User: How does a binder cover a helical surface where greasy side chains lie among acidic and basic ones? The target is the UPF0122 protein ABM34_03380 from Bacilli, and the binder is a three-helix minibinder of 82 residues.

Target: MDMKKTNEINLLYNFYHTLLTSKQDKYMNLYYVEDFSLGEIAEQLHVSRQAVLDNIHRSVSSLERFEKELNLIDKTQEIDDIANELSNLVSNKYSNDKELLALVTRISKINEM

Starting binder: MRPEERGYQGLVELFKVKGGGPLTEEEKKEARRALLDAYLSIADAIMARLEEYGELPAAEEARRIARRFIAYIKRKKREASQ

Co-folded model of the target and the binder:
């Protein structure tokens, strides 16, 4: 895995992980979110290191294909900037308004619903 | 499921039915519009909640940002229709 590509893969994973199978999502979460090594994942899941690598490779290829077909990250970048501005203000000034906080949280997690 | 949740979830279901692609250009446009509709639905709810605060300065600041957000989404929806 190319280390300079990790940030790109994290963006893809965070946005598209709900399109992965449960098994793919589990391996990707352990590797890219929990920062487990391939060996640690293999040991925990009782599979070979090669099986872990093959799954992650296939999952990364799937994530890249999702963005190529849907192009959602590229089209939502400016939306995210404005949404973050609103979320920050609400968190700072309206922290006691649970309904408003939930709404701004839903914006930042639109892809996870 | 809430209407705005169905927008993104509708995109997920369409993509799964197609086996992860390829989608037609029309299907891609509809999927992107559905996502923008989901954003707009949430933004409208935020604005409605902020209107309940009335004339408070912090609420007006929040409404100003929310209006900018809504305007941006509506512009993107118009662009996506072309």
């Amino acid at each position: 895995m190319d280390m300079k590509k990790t940030n790109e893969i994290n963006l893809l994973y965070n946005f598209y992980h709900t399109l992965l199978t449960s098994k793919q999502d589990k391996y990707m979460n352990l590797y890219y979110v929990e920062d487990f090594s391939l060996g640690e994942i293999a040991e925990q899941l009782h599979v070979s290191r090669q099986a872990v690598l093959d799954n992650i490779h296939r999952s990364v290829s799937s994530l890249e294909r999702f963005e190529k077909e849907l192009n959602l990250i590229d089209k939502t970048q400016e939306i995210d900037d404005i949404a973050n501005e609103l979320s920050n203000l609400v968190s700072n000034k309206y922290s006691n308004d649970k309904e408003l906080l939930a709404l701004v949280t839903r914006i930042s997690k639109i892809n996870e619903m | 499921m809430r209407p705005e949740e169905r927008g993104y979830q509708g995109l997920v279901e369409l993509f799964k039915v197609k086996g992860g692609g390829p989608l037609t250009e029309e299907e891609k446009k509809e999927a992107r519009r559905a996502l923008l509709d989901a954003y707009l639905s949430i933004a409208d709810a935020i604005m409605a909640r902020l209107e309940e605060y009335g004339e408070l300065p912090a609420a007006e600041e929040a409404r100003r940002i929310a209006r900018r957000f809504i305007a941006y989404i509506k512009r993107k929806k118009r662009e996506a229709s072309q």

Advisor: It has to shield the nonpolar groups from water while leaving charged groups either solvated or paired. All structures and binding effects discussed here are computed predictions, not measurements. Each candidate is compared with the reference, the best design so far.

User: Does R to V at binder position 68 hurt predicted binding?

Advisor: Yes, it does. In helix 3, binder R68 forms a salt bridge with target E85. V is short and uncharged, and only grazes target I82, so the loss of that ion pair is the likely cost. R68 stays.

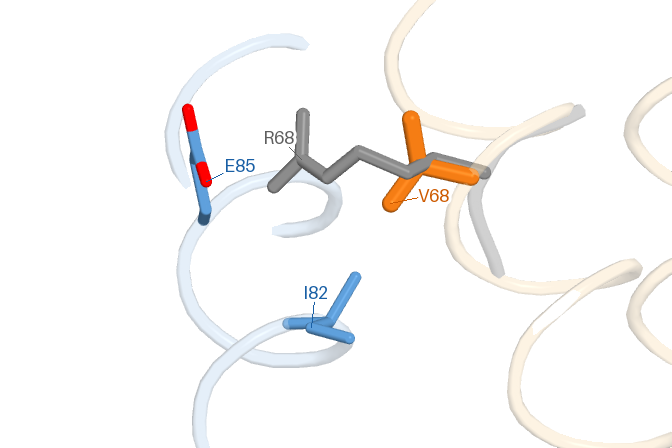
R to V at position 68 beside target I82 and E85, with the old side chain gray, the new one orange and target residues blue. In every panel, a dashed line is a polar contact in that particular model; only those that persist from model to model count as bonds in the text.

User: How would you characterise Y to N at position 39?

Advisor: Unfavourable: predicted binding suffers. Binder Y39, in helix 2, rests against target T76, I79, I107 and I110. N trades that packing for a hydrogen bond to target N111, while binder Y8 loses its hydrogen bonds to target T18 and N111. A small amide seems a poor replacement for a ring on this largely nonpolar patch.

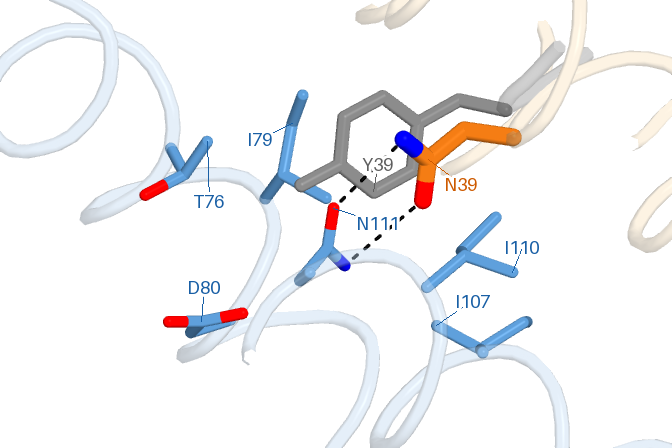
Y to N at position 39, with target T76, I79, D80, I107, I110 and N111.

User: With R to W at position 2, would the binder be expected to hold on more firmly?

Advisor: No, less firmly, by prediction. Binder R2 sits in a loop and touches target R106 despite their like charges. Removing that repulsion sounds helpful, but the W candidate cannot be placed reliably, so its contacts offer no explanation.

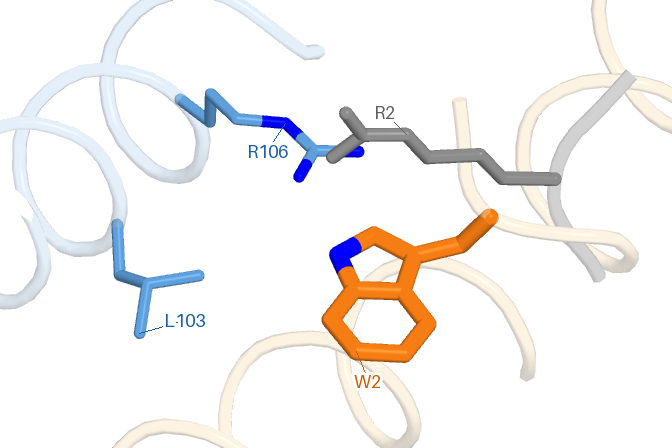
R to W at position 2, with target L103 and R106.

User: Does the candidate with K to R at position 28 retain less predicted affinity than the reference?

Advisor: Yes, it is predicted to retain less. Binder K28, in helix 2, lies against target E69 and forms a salt bridge with it. R keeps the positive charge in a broader group, but its modelled arrangement is too uncertain to show what goes amiss. The starting design is still the reference.

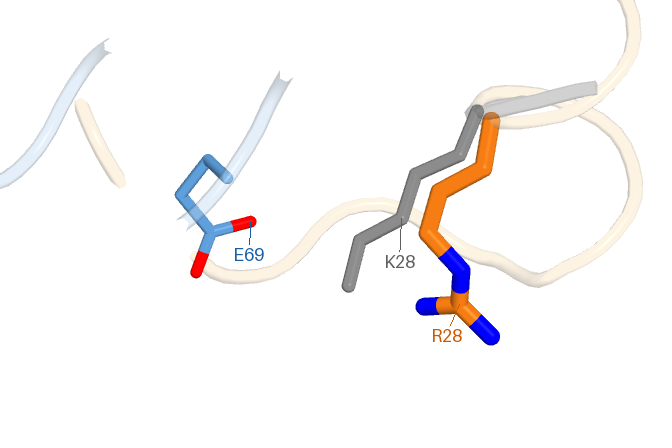
K to R at position 28, overlaid on the reference's pose, with target E69.

User: Does R to E at position 32 hurt binding in the model?

Advisor: No, it is predicted to help. Binder R32, in helix 2, hydrogen-bonds to the backbone of target L70 but puts a positive charge beside target K75. E gives up the hydrogen bond, still touches K75 and forms a salt bridge with it. Relief of the repulsion plausibly contributes, and this candidate becomes the reference.

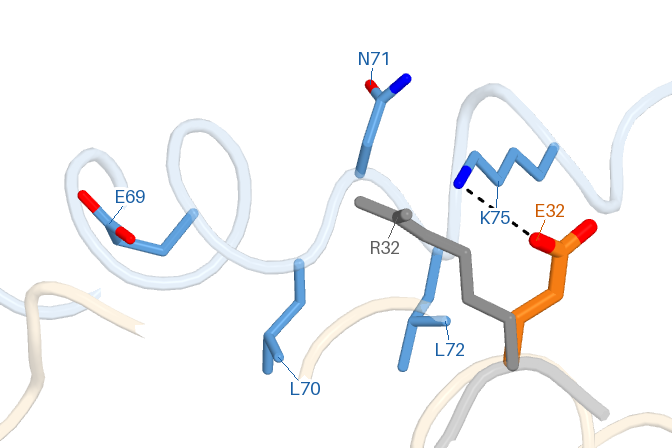
R to E at position 32, with target E69, L70, N71, L72 and K75.

User: What is the effect of E to M at position 5?

Advisor: Neutral: predicted binding is about the same. Either side chain at this helix 1 position leans on target M113, although binder R2 stops packing against target R106 in the candidate. A greasier partner for M113 appears to add little, so E5 stays.

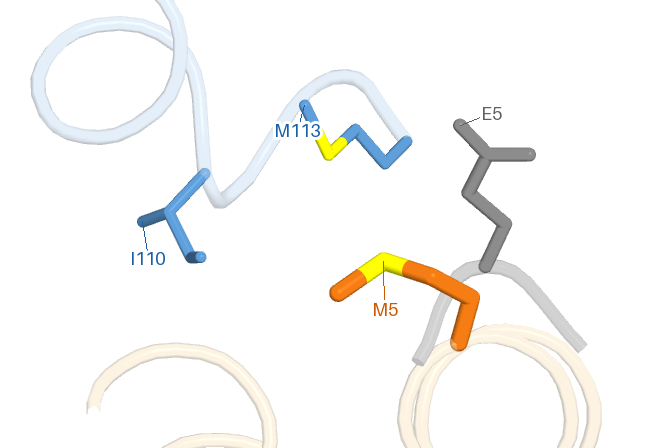
E to M at position 5, with target I110 and M113.

User: Would L to G at position 36 give a firmer modelled grip?

Advisor: No, the expected grip is about as firm as before. Binder L36, in helix 2, only brushes target I79, and G makes no lasting contact. Helix 1 gains some contacts and loses others. Position 36 probably contributes little to the interface, and the mutation is not kept.

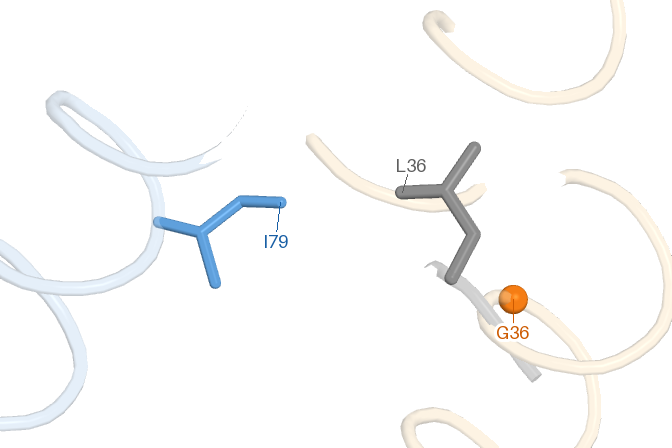
L to G at position 36, with target I79.

User: Does Y to E at position 72 leave less predicted affinity than the reference has?

Advisor: No, it is predicted to hold far more. Binder Y72, in helix 3, hydrogen-bonds to target E78 and lies against E78, I79 and I82. E keeps those neighbours but loses the hydrogen bond and brings a like charge near E78, so the local contacts do not explain the gain.

Elsewhere, binder Y8, K16 and I73 newly meet target L72, L19 and I79 respectively, while binder R2 and E4 lose their interactions with target R106. A broader resettling may be responsible. This candidate becomes the reference.

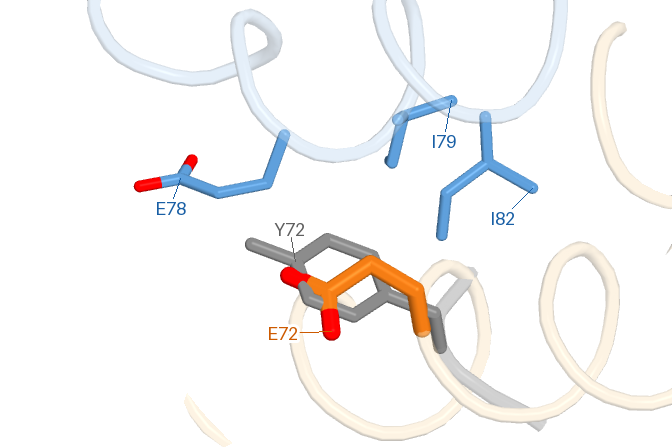
Y to E at position 72, with target E78, I79 and I82.

User: Is F to L at position 69 predicted to hurt binding?

Advisor: Yes, it hurts computed binding. Both side chains reach from helix 3 to target I79, I82, A83 and I107. The smaller L may fill that nonpolar space less completely, though contacts also shift elsewhere, including a loss of packing between binder Y8 and target L72. F69 stays.

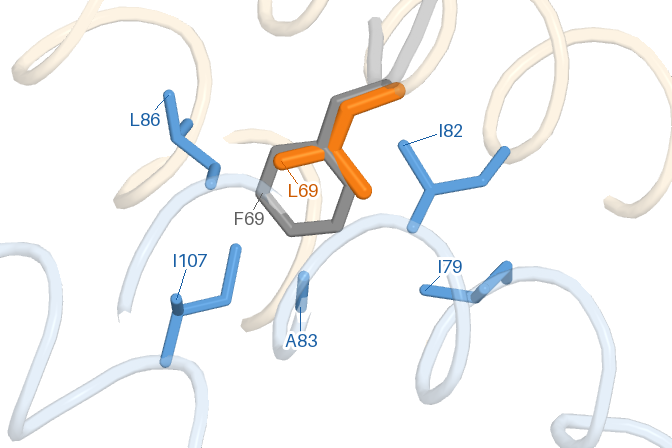
F to L at position 69, with target I79, I82, A83, L86 and I107.

User: How would you describe the effect of L to V at position 50?

Advisor: Unfavourable: modelled binding weakens. Binder L50, in helix 2, sits against target L100, which the shorter V scarcely reaches. Both are hydrophobic, so reach probably matters here, and V is also less at home in a helix. L50 stays.

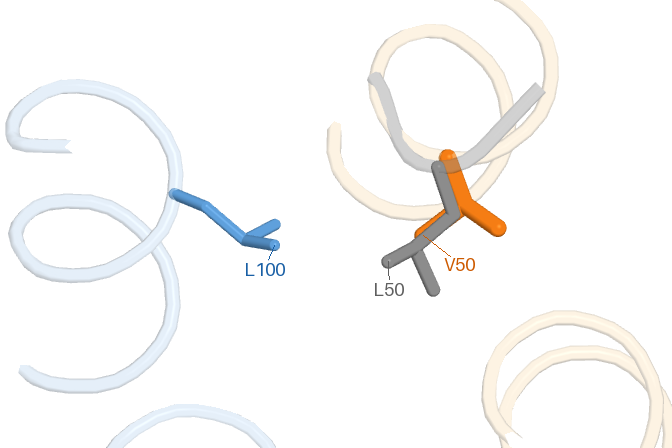
L to V at position 50, with target L100.

User: Given G to F at position 7, would the modelled binder hold the target more firmly?

Advisor: Yes, it is expected to hold more firmly. Binder G7, in helix 1, has no persistent target contact, whereas the new ring meets target F15 and L72. Binder Y8 gives up its packing against target L72 and N111, and binder E4 regains a salt bridge with target R106. Covering nonpolar surface is the likely benefit. F7 joins E32 and E72 in the reference.

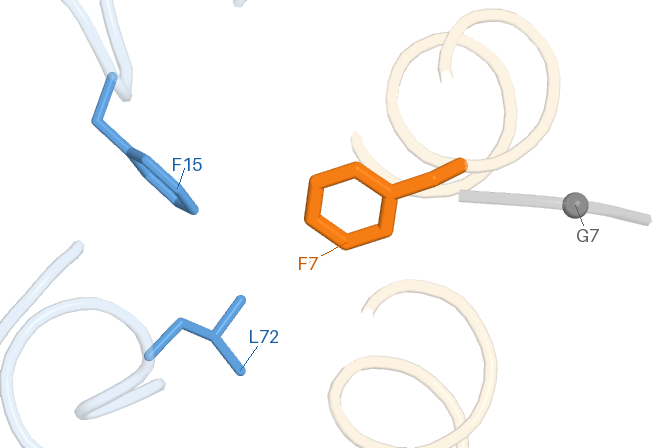
G to F at position 7, with target F15 and L72.

User: Does the candidate with I to F at position 46 retain less computed affinity?

Advisor: No, it is predicted to retain about the same. Binder I46, in helix 2, already touches target L86, L100 and L103. F also reaches target V104 and I107, but I apparently fills the site well enough, and it stays.

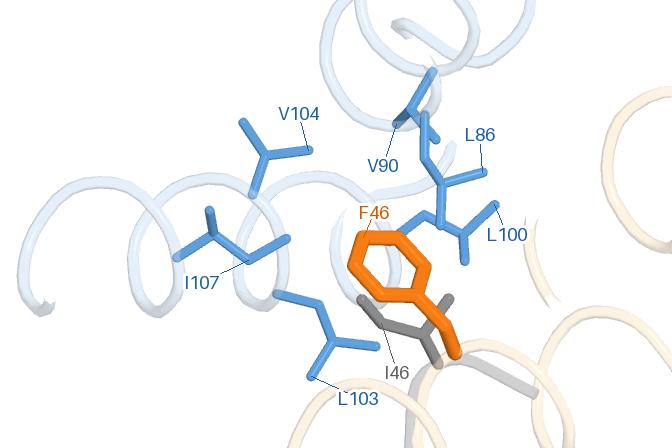
I to F at position 46, with target L86, V90, L100, L103, V104 and I107.

User: Does Y to I at position 8 hurt predicted binding?

Advisor: No, it is essentially unchanged. Binder Y8, in helix 1, hydrogen-bonds to the backbone of target F15 and I110 and touches target F15 and M113. I keeps only the M113 contact. Those hydrogen bonds may be worth little over bonds to water, or a regained salt bridge between binder K28 and target E69 may compensate. Y8 stays.

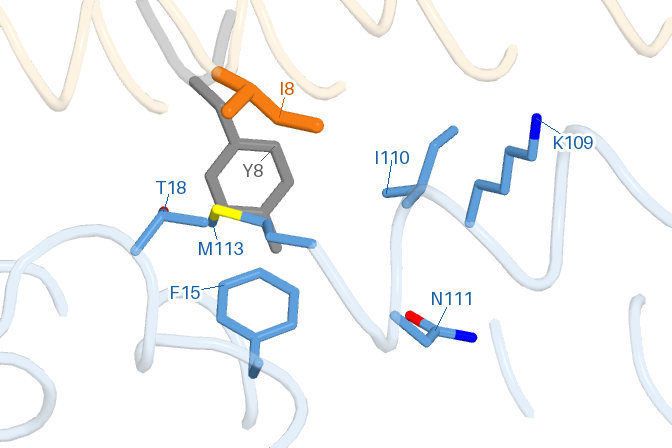
Y to I at position 8, with target F15, T18, K109, I110, N111 and M113.

User: How would you characterise K to H at position 28?

Advisor: Unfavourable: predicted binding suffers. In this reference, binder K28 touches target E69 without a salt bridge. H also touches it and adds a hydrogen bond to its backbone, while binder A59 loses a backbone hydrogen bond to target Y94. The local contacts do not explain the decline, but neither R nor H matches K, which stays.

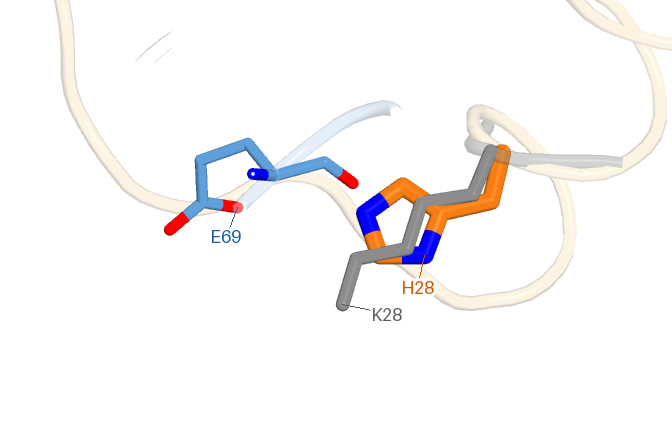
K to H at position 28, with target E69.

User: Would A to D at position 58 make the predicted hold firmer?

Advisor: No, it is modelled as about equally firm. This helix 3 residue hydrogen-bonds to target Y94 through its backbone, which D does too. That probably explains why the side chain makes little difference, and A58 stays.

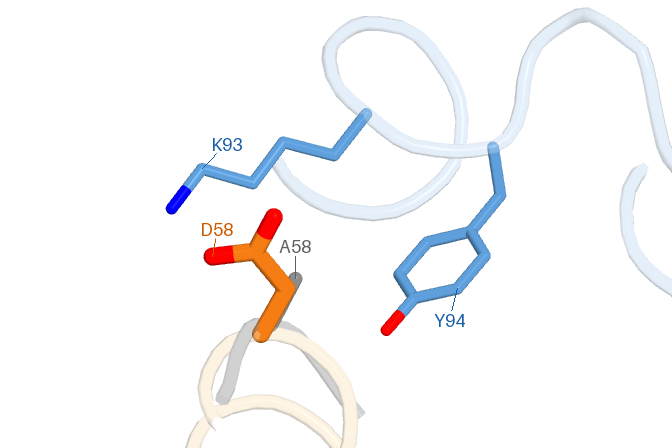
A to D at position 58, with target K93 and Y94.

User: With E to F at position 32, does the binder retain less predicted affinity?

Advisor: No, it is expected to retain about the same. F loses the salt bridge to target K75, keeps the packing against target L72 and K75, and adds target T76. Packing may substitute for the ion pair, or the earlier gain may come mainly from removing R. E32 stays.

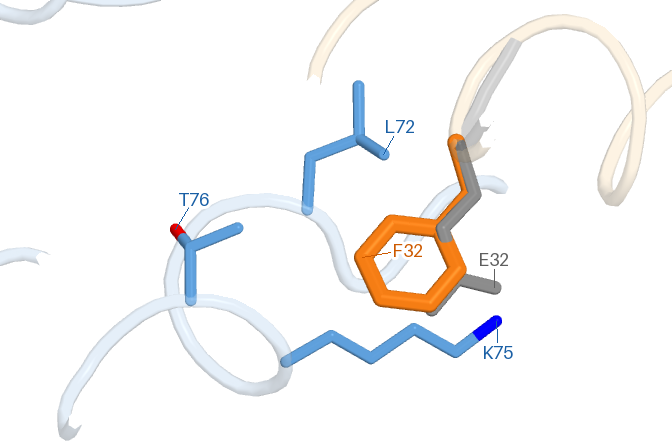
E to F at position 32, with target L72, K75 and T76.

User: Which design comes out best overall?

Advisor: The one combining G to F at position 7, R to E at position 32 and Y to E at position 72. Its predicted binding is far better than the starting design's, and its interface is modelled with confidence.

Final binder: MRPEERFYQGLVELFKVKGGGPLTEEEKKEAERALLDAYLSIADAIMARLEEYGELPAAEEARRIARRFIAEIKRKKREASQ

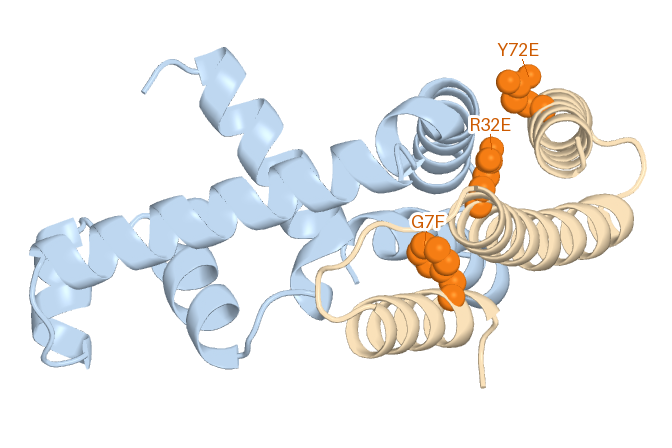
The whole final complex, with the target pale blue, the binder pale orange and side chains that differ from the start as orange spheres.

User: What does this target want from a binder?

Advisor: The predictions favour large side chains over its nonpolar patches: binder F7 on target F15 and L72, binder Y39 and F69 around target I79 and I107, and binder L50 reaching target L100. Among charged positions, they favour binder R68 opposite target E85, binder K28 beside target E69, and E or F over R at binder position 32 near target K75. They strongly favour E over Y at binder position 72, for unclear reasons.

They argue against the smaller side chains tried at binder positions 39, 50, 68 and 69, against W at 2, and against R or H at 28. Positions 5, 8, 36, 46 and 58 tolerate the mutations tried, and position 46 shows that extra contacts alone need not improve predicted binding.